The target is anthranilate phosphoribosyltransferase from Fastidiosibacteraceae.

Target sequence: MEIESLVNQLLSDETSEDQQYQIIQQIDAELYEEQTLFELARTFLNYSIRVENPFAETVDIVGTGGDGCRTLNYSTLSALMVHELGAKVAKHGNRSATSKCGSFDFLQKLNVEIPDNPEAALNLLKEQGMVFLFAPFFHPIFAKVVNVRQRFAKEGKRTFFNVLGPLLNPMQVKRIVAGVYDERLLKPYLYALKNLGVTHAYIVYGDGMDEFSVCGANKVIKLEHDEVTEFSLHPEQLGFVRGRLDYLEAGDLYQNLAESKSLLNNEMLGAKQDTLILNAAAAMHVASGFVDTLSVQVKVIKDALSQGKFAHLIP

Starting minibinder sequence: MFNFSDDELSKEETEFGDKMFEKVIMILHGKNLTEEEKEELREELRNLTEEEREILYKFVKALEKIF

A model of the two together, with the target as the first chain:
């Protein structure tokens, strides 16, 4: 089976929806093989509208989604926080289907500019140090699979599309925090990110969450150039009290904005803030090129919170 | 003519959404278009009915869900 050939066939105008369905099933049967995610990502990136990014220190914070959890948008909040602390951020994303509030909807309420072309995206990154990349503007080829994907969704079936997004940043960032909803994705994701040229990564399965969790042990792969470290991270090792997943449940867009403001003002202690601190610390650690330890980065985030550094991020 | 629902696009709705989104992409990324040609495309998009705009919006949401 040649993944690139199957994708080219999948996207052909001559391929029927029934044939597309069968092609997707073929690819999914090999999804957890070492090379499949890389071959998929490489092929879809060749169809994308790419942005040349001269800044190797640019970081993305992103998850696969699909973990079934209705939590705050920790990846978006983490991106804003680490940018406030000096990181260069290019966050690739969408309006998440797994929460009441997608990152794009959240960003619109914050009046964050969303560029619609490569030149505008690069200029925002240069001028502001942060850019949010709305995936449909850079991946129009996915129009070819809208109806067949709906068919799988109606059947309650996940496909490789559910795990591909974090690998498709059109700026090809070299530093990334990547959350996966299934631990079987950890090693295929490592292979994909390494072969896509990523130099610094945390790849995390957060005990059912596609982000770092304070509710259980996190399975983590750390990539630093050629060095790979696999470990379990327990919240208690970083001084966090073990939380429960139901403590992390989020509301609608306006409730999420209000809670996020309270969290960033250091006015809402508990599992939600601890989750935000942990994910922001991991993001800062990757963004810095793994300066110091994760524990030190947790302290950096806690100190910044106590100093009011993030209070203006949500007006 | 169009089957509009919150969670499903008909084939006809997808074809319409794709055509309109292609115009969005031409405006955004078209190297061979003048600004006047891009403005003509913008005017076509502005003249969509409310129902047609909802189909385009639903199509973009469907693209988002792939990611």
């Amino acid at each position: 089976m040649e993944i690139e050939s199957l994708v080219n066939q999948l996207l052909s105008d001559e391929t029927s929806e029934d044939q597309q369905y069968q092609i997707i099933q073929q690819i999914d049967a090999e999804l957890y093989e070492e090379q499949t995610l890389f071959e998929l990502a490489r092929t879809f990136l060749n169809y994308s509208i790419r942005v040349e990014n001269p800044f190797a220190e640019t970081v993305d914070i992103v998850g696969t989604g699909g973990d079934g959890c209705r939590t705050l948008n920790y990846s978006t909040l983490s991106a804003l926080m680490v940018h406030e602390l000096g990181a260069k951020v290019a966050k690739h994303g969408n309006r998440s289907a797994t929460s009441k509030c997608g990152s794009f909807d959240f960003l619109q309420k914050l009046n964050v500019e969303i560029p619609d072309n490569p030149e505008a995206a690069l200029n925002l990154l240069k001028e502001q140090g942060m850019v949010f990349l709305f995936a449909p503007f850079f991946h129009p080829i996915f129009a070819k699979v809208v109806n067949v994907r709906q068919r799988f969704a109606k059947e309650g079936k996940r496909t490789f599309f559910n795990v591909l997004g974090p690998l498709l940043n059109p700026m090809q960032v070299k530093r990334i925090v990547a959350g996966v909803y299934d631990e079987r994705l950890l090693k295929p994701y490592l292979y994909a990110l390494k072969n896509l040229g990523v130099t610094h990564a945390y790849i995390v399965y957060g005990d059912g969450m596609d982000e770092f969790s304070v509710c259980g042990a996190n399975k983590v792969i750390k990539l630093e150039h050629d060095e790979v470290t696999e470990f379990s991270l327990h919240p208690e090792q970083l001084g966090f009290v073990r939380g429960r997943l139901d403590y992390l449940e989020a509301g609608d867009l306006y409730q999420n904005l209000a809670e996020s403001k309270s969290l960033l003002n250091n006015e809402m202690l508990g599992a939600k803030q601890d989750t935000l601190i942990l994910n922001a610390a991991a993001a800062m650690h990757v963004a810095s090129g793994f300066v110091d330890t994760l524990s030190v980065q947790v302290k950096v985030i806690k100190d910044a919170l106590s100093q009011g550094k993030f209070a203006h991020l949500i007006p | 003519m169009f089957n509009f629902s919150d969670d499903e696009l008909s084939k006809e709705e997808t074809e319409f959404g794709d055509k309109m989104f292609e115009k969005v992409i031409m405006i955004l990324h078209g190297k061979n278009l003048t600004e006047e040609e891009k403005e003509e495309l913008r005017e076509e998009l502005r003249n969509l009915t409310e129902e047609e705009r909802e189909i385009l919006y639903k199509f973009v949401k469907a693209l988002e869900k792939i990611f």

All structures and binding outcomes described here were predicted computationally, and none was measured in an experiment.

## Variant 1: Phe59Leu

When modelled against the target, the binder substitution Phe59Leu placed far below the starting design, which remained the baseline. Phe59, in the binder's third helix, had packed against target Ala143 and Val146, and with leucine there the binder could not be positioned reliably. Leucine is also hydrophobic, so the result suggested that this patch needed the reach or flat face of the ring.

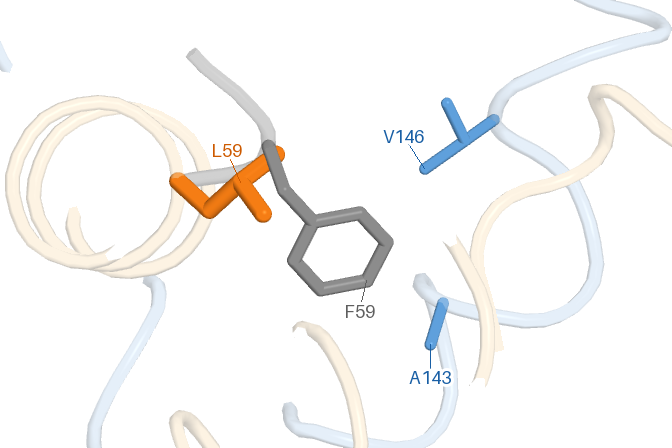
Phe59Leu overlaid on the baseline pose near Ala143 and Val146, with the old side chain gray, the new one orange and target residues blue. In every panel, a dashed line is a polar contact in that particular model; the text counts only contacts that most of the models share.

## Variant 2: Leu9Asn and Phe67His

This pair was classified as strongly affinity-reducing in the prediction and was discarded. The backbone of Leu9, in a binder loop, had hydrogen-bonded to target Asn147 and Gln150, while the C-terminal Phe67 had nestled among target His92, Ala135, His139 and Phe142. The variant's binding geometry was uncertain. Both substitutions replaced a hydrophobic side chain with a more polar one, and their effects could not be separated.

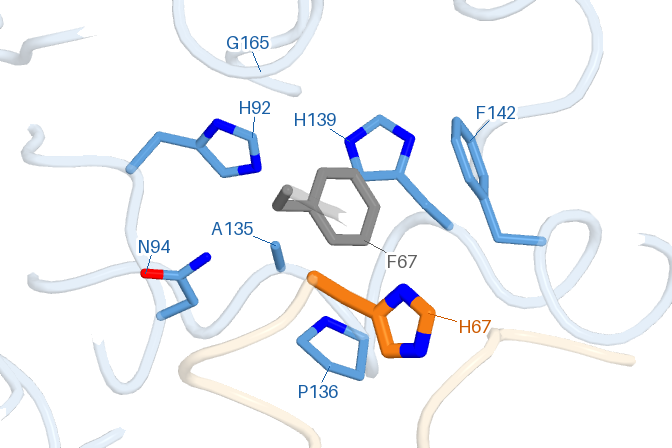
Phe67His overlaid on the baseline pose, with target His92, Ala135, His139 and Phe142 among its neighbors.

## Variant 3: Ser10Tyr and His29Tyr

Ser10Tyr with His29Tyr was predicted to be highly unfavorable for binding, and the baseline stood. Binder Ser10, in a loop, had only grazed target Asn147. His29, in the first helix, had rested against target Ile49, Asn117 and Pro118 and hydrogen-bonded to the backbone of Phe137. No dependable complex emerged for the variant. Either tyrosine may have been too large for its site.

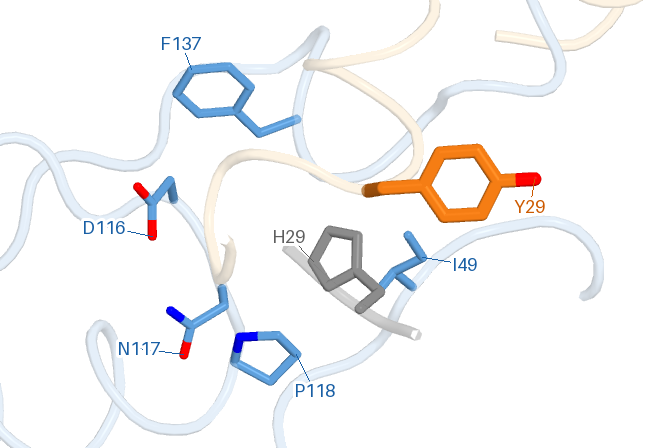
His29Tyr overlaid on the baseline pose beside target Ile49, Asn117, Pro118 and Phe137.

## Variant 4: Glu8Arg and Lys11Tyr

Modelling put Glu8Arg with Lys11Tyr far beneath the baseline, and neither was kept. Binder Glu8 had formed a salt bridge from its loop to target Lys154, whereas Lys11, in the first helix, had made only marginal contact with target Asn147. The variant found no well-defined position. Charge reversal was a plausible cause, since arginine would repel the lysine that glutamate had attracted, but the tyrosine could also have contributed.

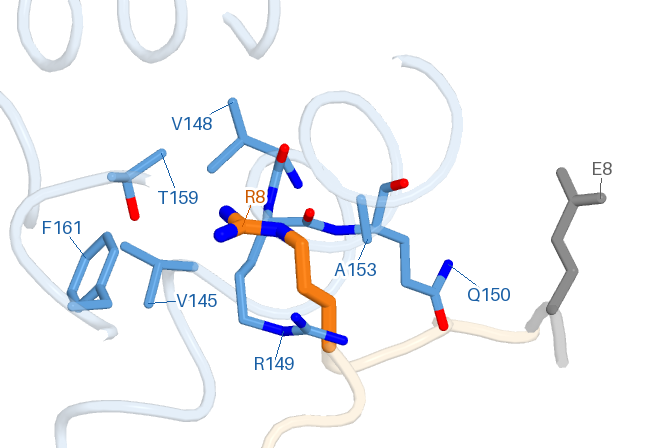
Glu8Arg overlaid on the baseline pose near target Arg149, Gln150 and Ala153.

## Variant 5: Phe21Tyr

The prediction classed Phe21Tyr as roughly affinity-neutral, so the baseline was unchanged. Phe21, in the binder's first helix, had packed against target Pro136. Tyrosine, which adds a hydroxyl to the ring, hydrogen-bonded to the Pro136 backbone and contacted target Pro140 and Ala143. Elsewhere, binder Leu9 lost its backbone hydrogen bonds to target Asn147 and Gln150. The local gain may have been offset by this more distant loss.

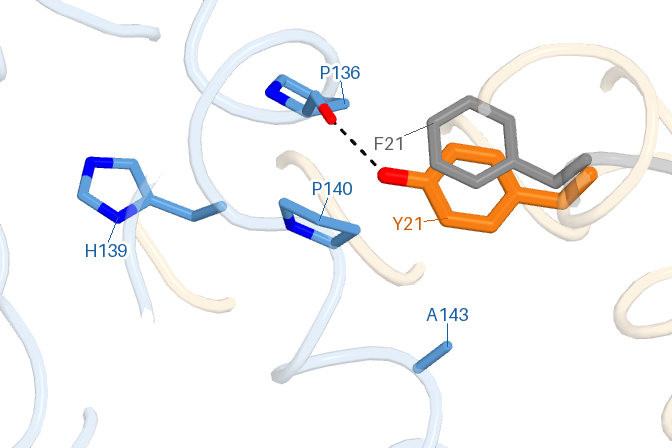
Phe21Tyr with target Pro136, His139, Pro140 and Ala143.

## Variant 6: His29Asn and Val60Ile

Together, His29Asn and Val60Ile were predicted to be favorable for binding, and this variant became the baseline. Binder Asn29 retained contact with target Asn117 but gave up the histidine's packing against Ile49 and Pro118 and its hydrogen bond to the Phe137 backbone. In the third helix, Ile60 lay against target Phe134, as valine had.

The contacts alone did not explain the gain. Isoleucine's extra carbon may have covered the aromatic ring more fully, or the smaller asparagine may have eased crowding, but neither substitution was tested alone.

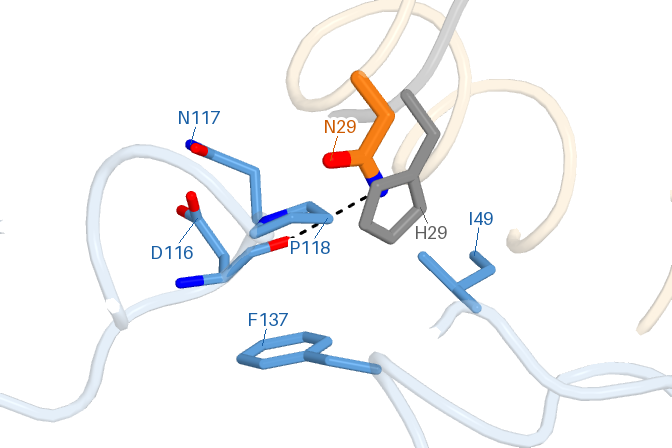
His29Asn with target Ile49, Asn117, Pro118 and Phe137.

## Variant 7: Thr14Val and Ile66Phe

The model placed Thr14Val with Ile66Phe above the baseline, and both were carried forward. In the binder's first helix, Val14 preserved threonine's packing against target Val146 and Asn147 but, lacking a hydroxyl, lost the hydrogen bond to Asn147. In the third helix, Ile66 had contacted target Phe142, Val146, Arg149 and Phe161, and Phe66 kept these while also reaching Val145.

Next door, binder Phe67 gained packing against target His92 and Leu168 and a backbone-to-backbone hydrogen bond with Asn94, although binder Leu63 lost contact with target Val146. Better filling of a largely hydrophobic pocket was a reasonable explanation, but the credit belonged to the pair.

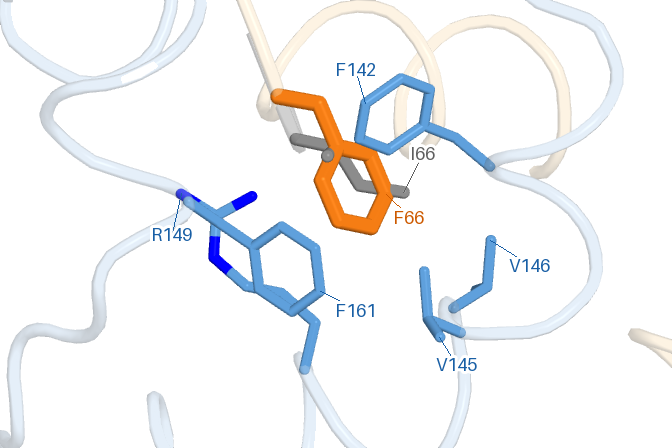
Ile66Phe among target Phe142, Val145, Val146, Arg149 and Phe161.

## Variant 8: Leu9Ala

Leu9Ala fell into the strongly affinity-reducing class in the prediction and was set aside. In the current baseline, binder Leu9 hydrogen-bonded to target Gln150 through its backbone. Alanine has the same backbone groups, yet the variant could not be placed with confidence. That contact therefore did not explain the loss, and the leucine side chain may instead have helped to shape the loop.

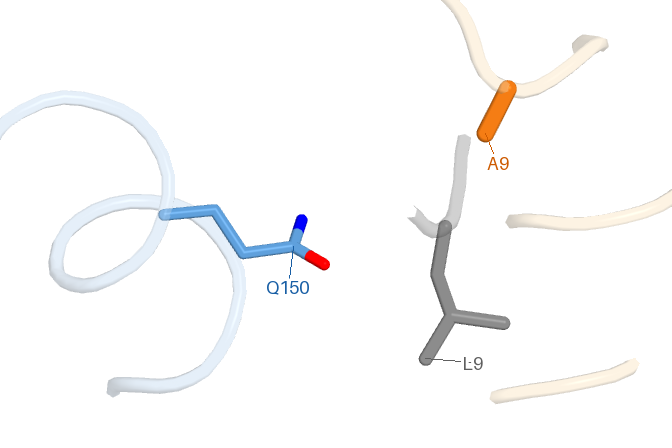
Leu9Ala overlaid on the baseline pose next to target Gln150.

## Variant 9: Phe21Leu

Phe21Leu was computed to be about neutral for binding, and phenylalanine was retained. Binder Phe21 had been touching target Pro136 and Phe137, while leucine reached only Phe137. Binder Leu63 also lost contact with target Ala143, and binder Phe67 lost its hydrogen bond to target Asn94. With tyrosine tolerated earlier, position 21 appeared to accept sizable side chains whether aromatic or aliphatic.

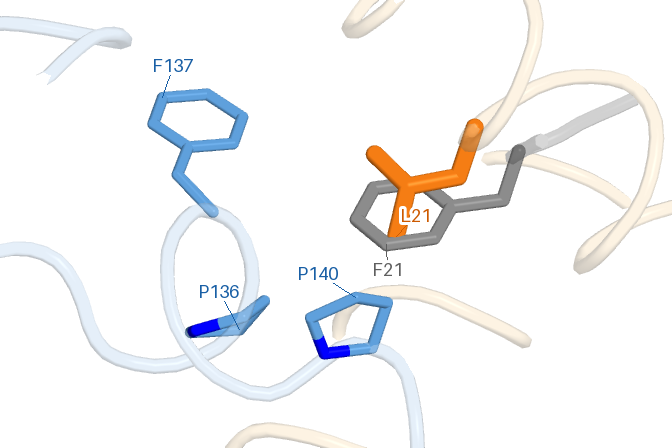
Phe21Leu with target Pro136, Phe137 and Pro140.

## Variant 10: Leu9Phe

In the modelled comparison, Leu9Phe landed far below the baseline and was not adopted. The binder's backbone hydrogen bond to target Gln150 could not be assessed because no trustworthy arrangement was found. Since a larger nonpolar residue fared as poorly as a smaller one, hydrophobicity alone seemed insufficient at this loop position.

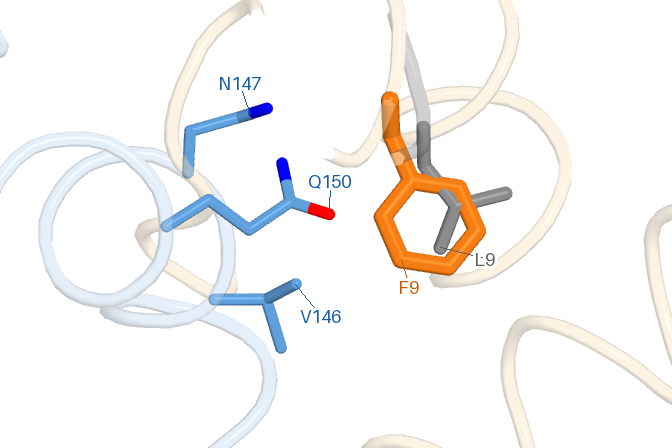
Leu9Phe overlaid on the baseline pose near target Val146, Asn147 and Gln150.

## Variant 11: Leu63Asp and Phe66Tyr

The predicted classification of Leu63Asp with Phe66Tyr was strongly affinity-reducing, and the pair was dropped. In the binder's third helix, Leu63 had sat against target Pro136, Phe142 and Ala143, and Phe66 had filled the pocket lined by target Phe142, Val145, Val146, Arg149 and Phe161. The variant's placement was unresolved. Burying a carboxylate on a nonpolar surface is costly because it must shed water without gaining a partner. Aspartate was thus the likelier cause, though the tyrosine hydroxyl may have carried its own penalty.

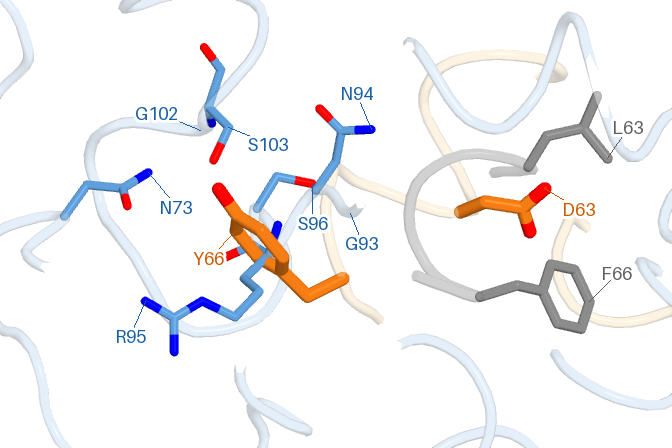
Leu63Asp and Phe66Tyr overlaid on the baseline pose, with target Gly93, Asn94, Arg95 and Ser96 among the residues drawn.

## Variant 12: Leu9Lys

Leu9Lys was expected to be very unfavorable for binding, so leucine stayed. Lysine could in principle have kept the binder's backbone hydrogen bond to target Gln150, but the model gave no reliable complex. Small, aromatic and charged replacements had now each fared badly on their own. This suggested a need for leucine's particular shape, for reasons the interface contacts did not reveal.

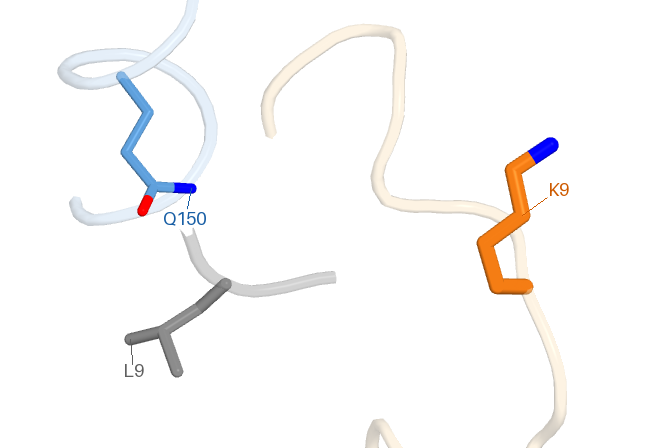
Leu9Lys overlaid on the baseline pose next to target Gln150.

## Variant 13: Ile25Phe and Phe66Ala

Modelled together, Ile25Phe and Phe66Ala ranked below the baseline and were not kept. In the binder's first helix, Phe25 contacted target Phe137 just as isoleucine had. Ala66, however, touched only target Phe142, relinquishing Val145, Val146, Arg149 and Phe161. The backbone of binder Ala62 gained a hydrogen bond to target Arg149, while binder Phe67 lost its bond to target Asn94. The vacated pocket was the most apparent explanation, although a cost from Phe25 could not be excluded.

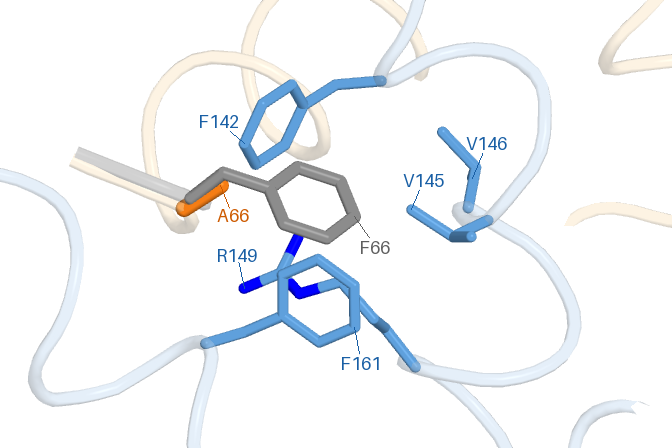
Phe66Ala with target Phe142, Val145, Val146, Arg149 and Phe161.

## Variant 14: Val14Asn and Glu64Trp

Val14Asn with Glu64Trp was classed by the model as severely affinity-reducing, leaving the baseline in place. Binder Val14 had packed against target Val146 and Asn147, and Glu64, in the third helix, against target Phe134. The variant had no clearly defined binding mode. Asparagine may have matched the site less well than the β-branched threonine and valine, or the bulky tryptophan may have crowded the surface around Phe134.

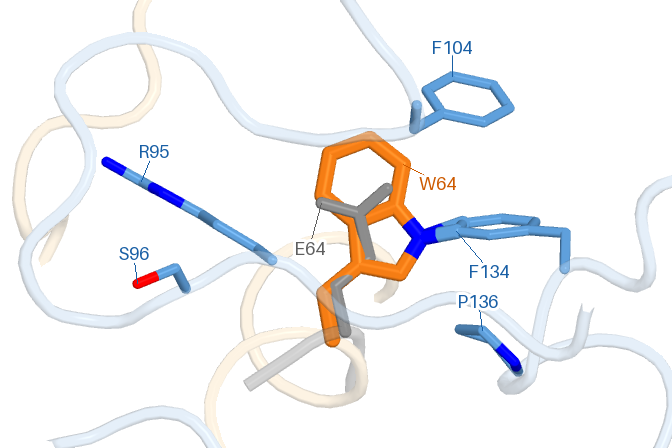
Glu64Trp overlaid on the baseline pose near target Arg95, Phe104, Phe134 and Pro136.

## Variant 15: Ile25Trp and Ala62Leu

The combination of Ile25Trp and Ala62Leu was predicted to be unfavorable for binding and was rejected. Binder Trp25 contacted target Ile49 in place of Phe137. In the third helix, where alanine had just brushed target Val146, Leu62 packed against both Val146 and Gln150. Binder Glu64 gained contact with target Asn94, but binder Phe67 lost its hydrogen bond to that residue and its packing against target Leu168. The larger side chains may have nudged the binder enough to loosen its C-terminus.

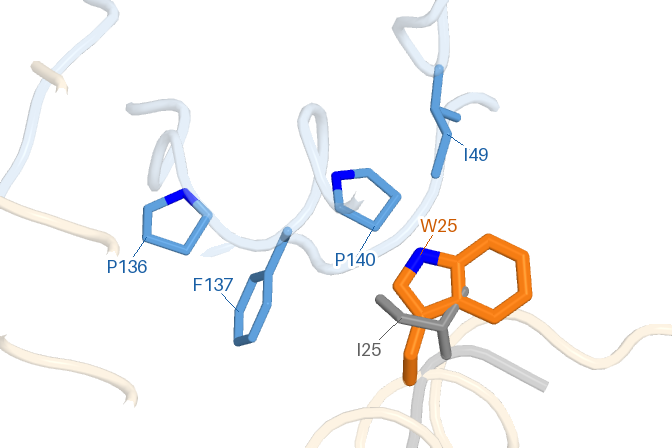
Ile25Trp with target Ile49, Pro136, Phe137 and Pro140.

## Variant 16: Leu63Ile

Modelling placed Leu63Ile above the baseline, and it was adopted. Binder Ile63 packed against the same target residues as leucine, namely Pro136, Phe142 and Ala143. The gains appeared elsewhere: binder Phe21 reached target Ala143, binder Ile25 reached target Pro140, and binder Ile60 reached target Pro136. Isoleucine matches leucine in size and nonpolar character but branches closer to the backbone, which may have let the first and third helices settle more closely onto the target.

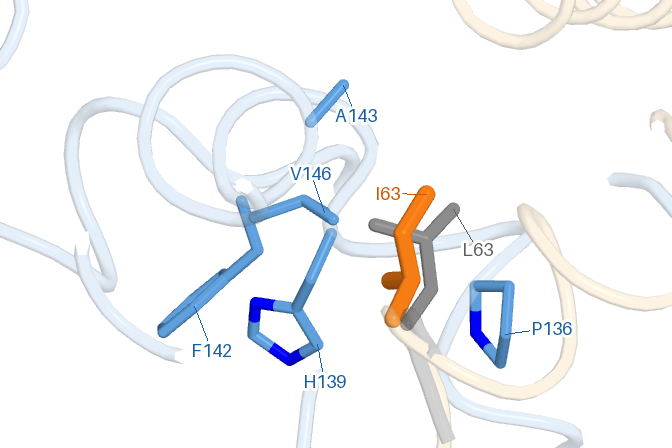
Leu63Ile with target Pro136, His139, Phe142, Ala143 and Val146.

## The final design and the target's preferences

Variant 16 was the best design overall, carrying Thr14Val, His29Asn, Val60Ile, Leu63Ile and Ile66Phe. It was predicted to bind far better than the starting design, with a confidently modelled interface.

Final minibinder sequence: MFNFSDDELSKEEVEFGDKMFEKVIMILNGKNLTEEEKEELREELRNLTEEEREILYKFIKAIEKFF

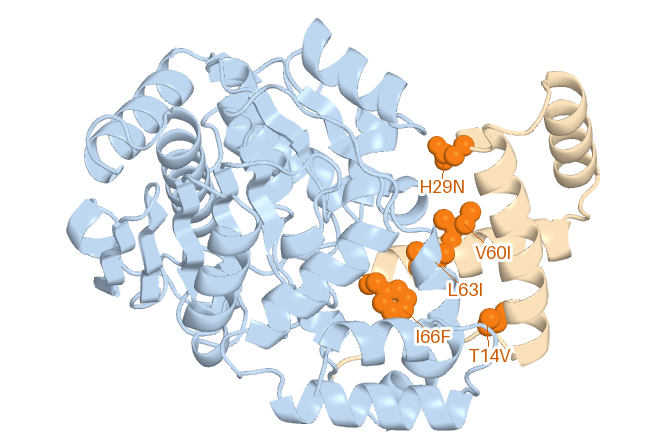
The final complex, with the target pale blue, the binder pale orange and side chains that differ from the start as orange spheres.

The predictions favored close nonpolar packing by the binder's third helix and C-terminus. Phe59 covered target Ala143 and Val146, Ile60 lay on target Phe134 and Pro136, and Ile63 fitted among target Pro136, Phe142 and Ala143. Phe66 filled the pocket between target Phe142 and Phe161, and Phe67 occupied the adjoining site near target His92, Ala135 and Leu168. Single substitutions supported phenylalanine over leucine at 59 and isoleucine over leucine at 63, whereas the preferences at 60, 66 and 67 rested on paired changes.

In the binder's first helix, the favored design had a compact valine at 14, isoleucine at 25 and asparagine at 29, while position 21 tolerated phenylalanine, tyrosine or leucine. The preceding loop needed leucine at 9. Complementary charges completed the modelled interface, with binder Glu8 pairing with target Lys154 and binder Lys61 with target Asp105.

The predictions argued most clearly against replacing binder Leu9 or shrinking Phe59. Less certainly, because the changes came in pairs, they disfavored charge reversal at 8, polar groups at 63, 66 or 67, alanine at 66, and large aromatic residues at 25, 29 or 64.